# A minibinder on the helical surface of ketosteroid isomerase

The surface in question, on a ketosteroid isomerase from Bacteroidota, was a largely helical patch rich in tryptophan and leucine, bordered by polar residues from nearby strands and loops. All structures and binding outcomes here came from computation, and none was measured.

Target sequence: MNAEQQLITTFYANFQQGNWRGMLDCYHEEVFFYDPVFGNLEGSKVRAMWEMLLSNAKGMTLDFSNVSGGDGYGSCEWTATYTFPPTGRKVINKGQAYFFIGEGKIAEHHDDFNLWRWSTQALGLQGLLFGWTSTLRNGIRNKARRNLDKFIAAKTTSL

Starting minibinder, 63 residues: QEEKKRKKRRELEKVLEELEEEYEKFKEAAARRGSGDSEEDREEDELYKLAIELLKEEIKSLQ

Predicted complex (target, then binder):
């Protein structure tokens, strides 16, 4: 395994153990992140997102495979299995991750997965019937970002 | 009661029309890619078919 592959493997090994702090140690301080649910996040918001997700996840498991890396780039395939708390529905979300790595840290992390398929699993019939629409997709993103903002605010207030 | 049912039916018919248009665009794009057997395209195609079928059944139930 080369250095990029080792970093990606370490990142996901920490994910599997529920160790969000270990995941964050793999990131550059000003990391850029994207996924279909949250959209673009940067720096401290990315770190808060992982803390929130792993702190609130019950029964979440992650599998990853086909780790590739070289010349500051990396990629892999992943499968996350969990219960979506707002609906109690089981999700098996499959996707691909792409990384840009500089100075031994992940500087950019892009997750790609089918949001319609995700919404069908997470939301059921409503997700199936409307998950292809921008209206539902934007609604999902707005709610996810509001939940993150609430999480950040709660940690700040408790200081 | 019958007015709510007719309004709901008309709303779903509009959604179905839009969904069928999106499905045609998807099929055209998939044909241009030459990737009709890709797992991603098959999964998306299955989602379209299921959503269209269920909308038609719901609309039928309101007639």

Each trial made substitutions in the template, meaning the best binder so far, and was compared with it. The starting design had no reliable placement on the target.

## The binder's two helices

The first trial changed leucine 47 to alanine in the second helix, which basically pushed predicted binding downward. Neither version docked convincingly, so contacts could not explain the decline.

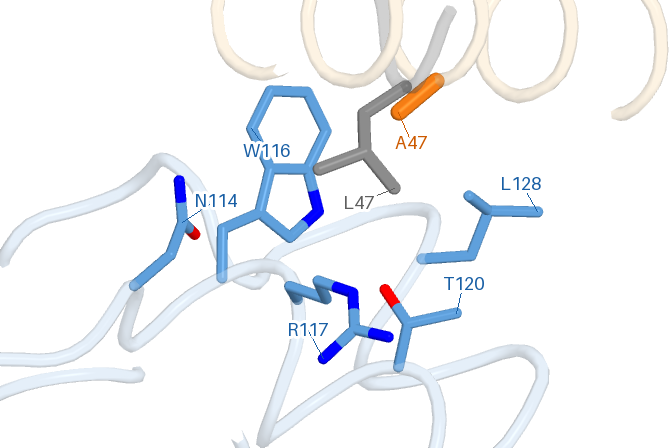
Leucine 47 to alanine near target Trp116 and Arg117, with the old side chain gray, the new one orange and target residues blue. Here and below, any dashes link polar atoms that lie close in one sampled model; the discussion ignores those that don't recur across predictions.

Valine 15 to leucine in the first helix, with tyrosine 48 to threonine in the second, drew a computed call of worse. One side chain grew and the other lost its ring, but without a dependable pose neither could be blamed.

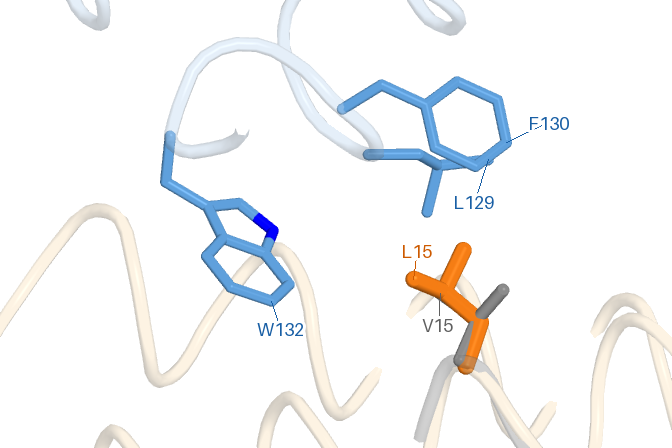
Valine 15 to leucine, with target Leu129, Phe130 and Trp132.

With leucine 19 to tyrosine and glutamate 40 to histidine, again one in each helix, the modelled grip loosened. The binder still had no settled position to interpret, and the starting design remained the template.

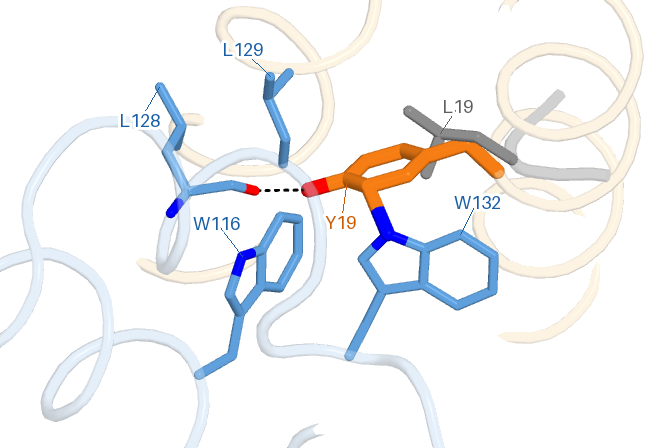
Leucine 19 to tyrosine, with target Trp116 and Trp132.

The variant combining valine 15 to threonine with leucine 50 to arginine was predicted to be a far stronger binder. A credible pose appeared, with Thr15 against target Phe130 and Arg50 against target Leu128. Threonine keeps valine's branched shape while adding a hydroxyl, and arginine can lay its aliphatic stem on a leucine with its charge in water. Both may have suited the rim of a greasy patch, although this trial could not divide the credit. The variant became the template.

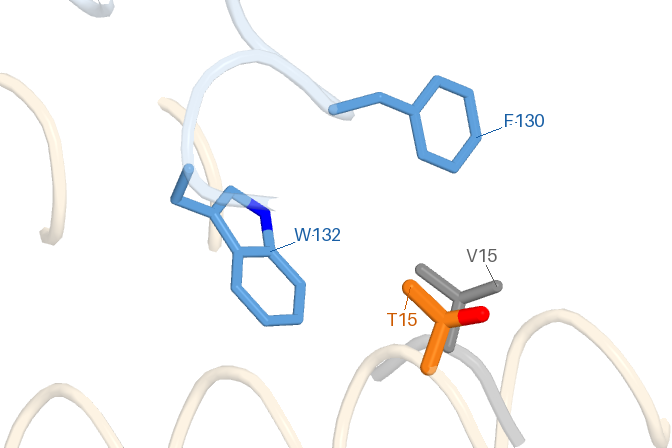
Valine 15 to threonine, with target Phe130 and Trp132.

## The target's tryptophans and their polar border

Relative to the new template, leucine 19 to phenylalanine with alanine 51 to serine greatly weakened the predicted association. Leu19 had rested on target Trp132, and Ala51 on target Trp116 and Leu128, but the variant had no trustworthy pose. A bulky ring or a hydroxyl in nonpolar surroundings could each have been responsible.

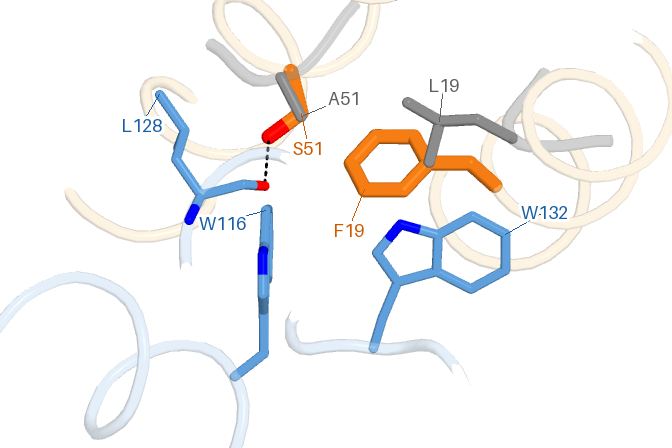
Leucine 19 to phenylalanine and alanine 51 to serine, with target Trp116, Leu128 and Trp132.

Pairing leucine 19 to phenylalanine with glutamate 44 to leucine, in the second helix, was expected to cost a great deal of affinity. The pose again became uncertain. Besides altering the contact with target Trp132, this pair removed the carboxylate that had hydrogen-bonded to target Asn114. Phe19 was common to this trial and the previous one, but was never tested alone.

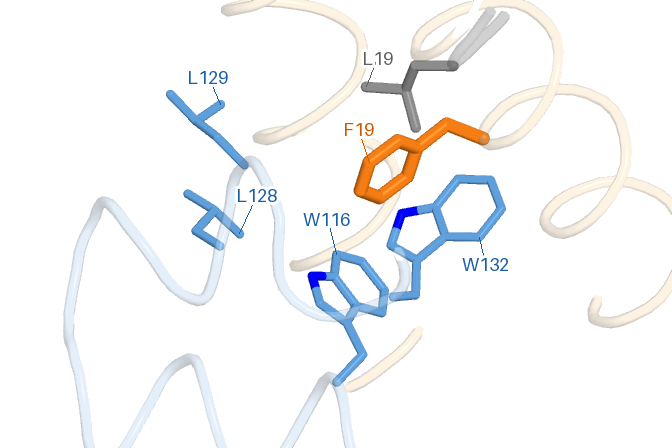
Leucine 19 to phenylalanine, with target Trp116 and Trp132.

Glutamate 44 to leucine with leucine 55 to aspartate drove predicted binding sharply downward. Leu44 only grazed target Asn114 and Trp116, and could not replace the hydrogen bond. Asp55, on the same helix, still met target Leu129, but put a charge where there had been a hydrophobic contact. The binder's Glu43 also lost its salt bridge to target Lys94. Either substitution could have contributed.

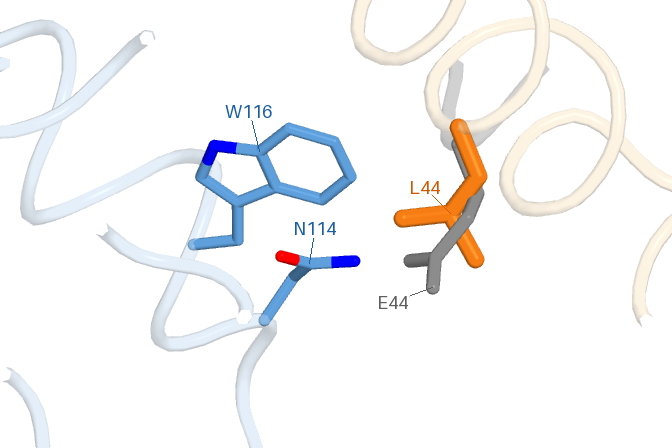
Glutamate 44 to leucine, with target Asn114 and Trp116.

For glutamate 44 to phenylalanine with arginine 50 to proline, the computed call was much worse. No reliable pose remained to replace the contacts with target Asn114 and Leu128. Phenylalanine lacks a polar group for the asparagine, and proline tends to break a helix, so both were plausible causes.

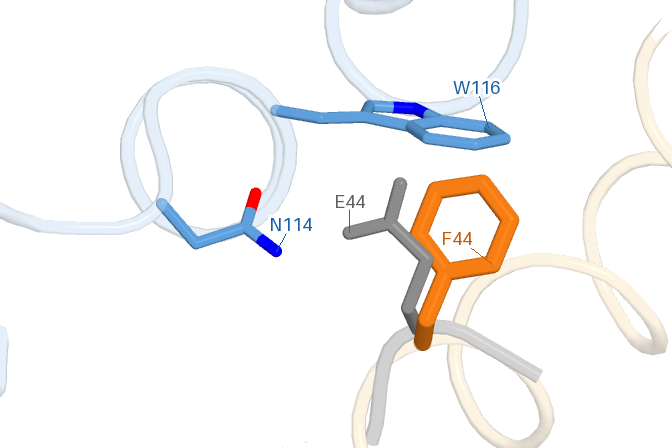
Glutamate 44 to phenylalanine, overlaid on the template's pose, with target Asn114 and Trp116.

With alanine 51 to methionine alone, the modelled grip loosened greatly. Alanine's methyl group had fitted against target Trp116 and Leu128, whereas the methionine variant found no convincing placement. Since both side chains are nonpolar, I read this as a shortage of room.

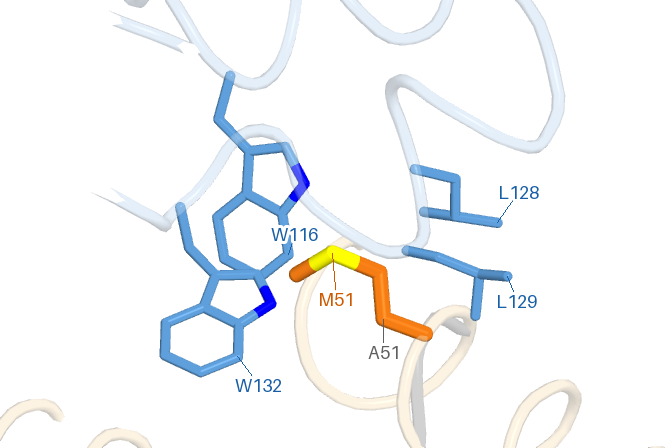
Alanine 51 to methionine, overlaid on the template's pose, with target Trp116 and Leu128.

The leucine 19 to valine variant was predicted to be a far weaker binder. Val19 still touched target Trp132, but the binder's Glu18 came off that ring, its Glu39 and Glu43 lost their salt bridges to target Lys94, and its Glu40 approached the like-charged target Asp112. The shorter, β-branched side chain apparently changed how the whole binder sat.

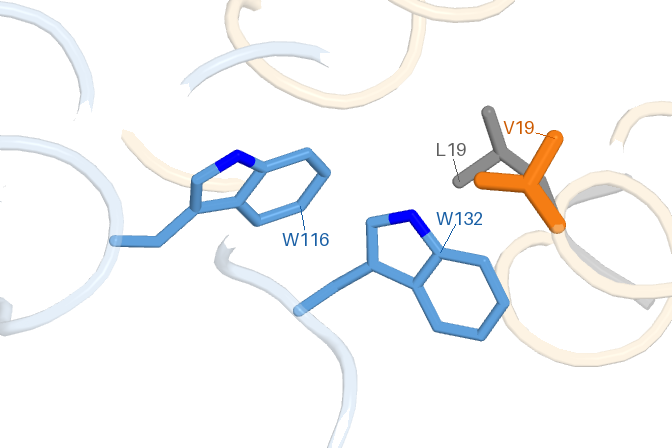
Leucine 19 to valine, with target Trp116 and Trp132.

Compared with the template, leucine 47 to alanine with leucine 54 to glycine severely weakened the computed association. Leu47 had covered target Trp116 and Arg117, and Leu54 had lain against target Leu125 and Leu129. The variant had no dependable pose. Lost packing or glycine's flexibility in the second helix might explain this, though Ala47 alone had already fared poorly in the starting design.

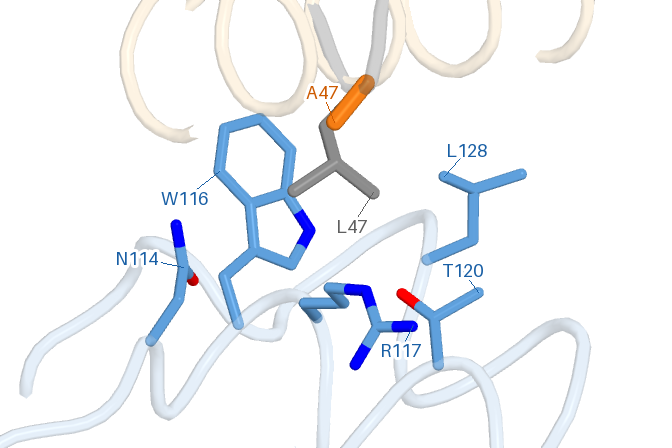
Leucine 47 to alanine, overlaid on the template's pose, with target Trp116 and Arg117.

The variant with glutamate 18 to aspartate and glutamate 44 to methionine was expected to lose much of its affinity. Asp18, in the first helix, kept the contact with target Trp132, while Met44 exchanged the hydrogen bond to target Asn114 for packing on target Trp116. Every nonpolar replacement at 44 had accompanied a large decline, suggesting that the hydrogen bond mattered, but each had come with another substitution.

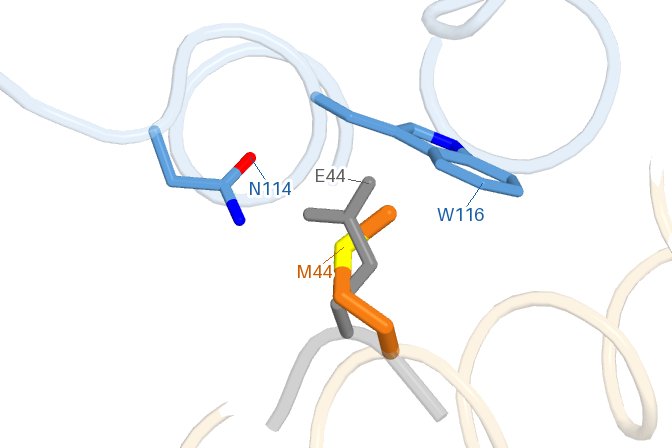
Glutamate 44 to methionine, with target Asn114 and Trp116.

Glutamate 22 to lysine, in the first helix, nudged predicted binding plainly upward. Both side chains lay against target Trp132, so the contacts alone did not explain the gain. Lysine's longer aliphatic stem and positive charge may have suited the electron-rich indole better than a carboxylate did. Lys22 was carried into the template.

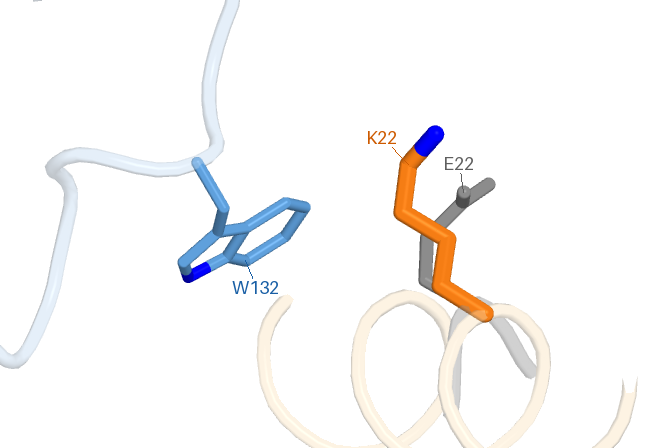
Glutamate 22 to lysine, with target Trp132.

## The second helix along Asn114 and the target's leucines

Reverting arginine 50 to leucine earned a computed call of worse. Leucine packed against target Leu128 just as arginine had, and the pose survived. Arginine therefore contributed in its own right, perhaps through its reach or its solvent-friendly tip, although the contacts did not show how.

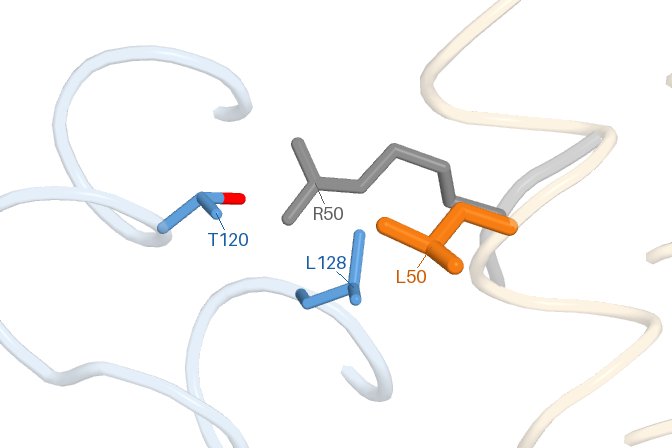
Arginine 50 to leucine, with target Thr120 and Leu128.

With glutamate 44 to asparagine, the modelled grip neither tightened nor loosened appreciably. Asn44 preserved the hydrogen bond to target Asn114, although the binder's Ala51 lost touch with target Trp116. This suggested that the position needed a hydrogen-bonding group more than a negative charge. The template kept Glu44.

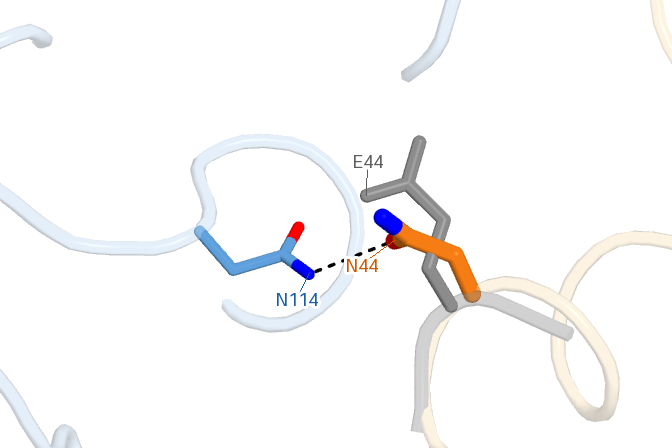
Glutamate 44 to asparagine, with target Asn114.

The leucine 54 to alanine variant was predicted to be a stronger binder than the template. Leu54 had packed on target Leu125 and Leu129, whereas Ala54 only brushed those residues and Leu128. Meanwhile the binder's Leu19 gained contact with target Trp116, so removing bulk may have let the helices settle more favorably. Alanine also supports a helix, unlike the glycine tried here alongside Ala47. The substitution was kept.

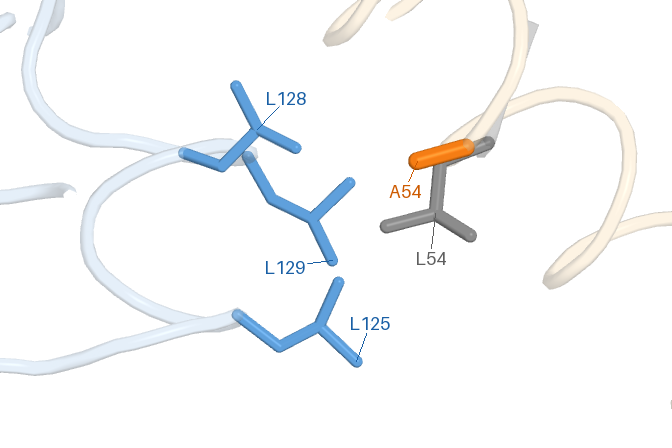
Leucine 54 to alanine, with target Leu125, Leu128 and Leu129.

## The complete interface

The best design carried Thr15, Lys22, Arg50 and Ala54. It had a confidently modelled interface and was predicted to bind far better than the start.

Final sequence: QEEKKRKKRRELEKTLEELEEKYEKFKEAAARRGSGDSEEDREEDELYKRAIEALKEEIKSLQ

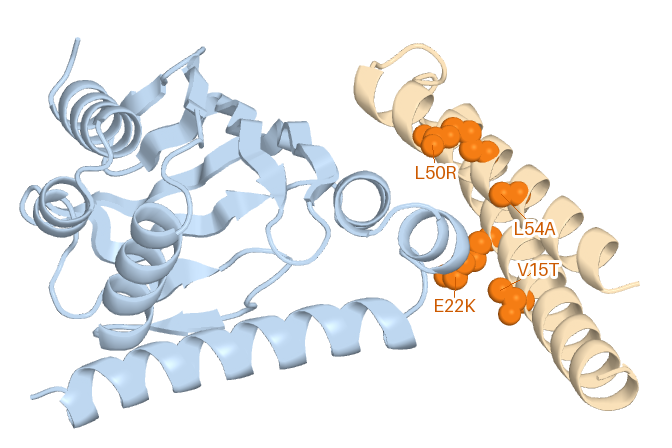
The final complex, with the target pale blue, the binder pale orange and the side chains that differ from the start as orange spheres.

The predictions favored a first helix that covered target Phe130 with Leu12 and Thr15, and surrounded target Trp132 with Thr15, Glu18, Leu19 and Lys22. Position 19, which also reached target Trp116, did best as leucine, and position 22 preferred lysine to glutamate.

On the second helix, Leu47, Tyr48 and Ala51 gathered around target Trp116, while Arg50, Ala51 and Leu55 met target Leu128 and Leu129. The models favored alanine at 51 and 54, and arginine over leucine at 50. At the polar border, Glu39 and Glu43 paired with target Lys94, and either glutamate or asparagine at 44 satisfied target Asn114.

The clearest things to avoid were bulk at 51 or 54, valine at 19 and shortening Leu47. Evidence from paired substitutions also argued, less firmly, against aromatics at 19, nonpolar residues at 44, a negative charge at 55, and proline or glycine within the second helix. Hydrophobic as this surface was, the predictions favored a close fit with polar edges over simply adding larger nonpolar side chains.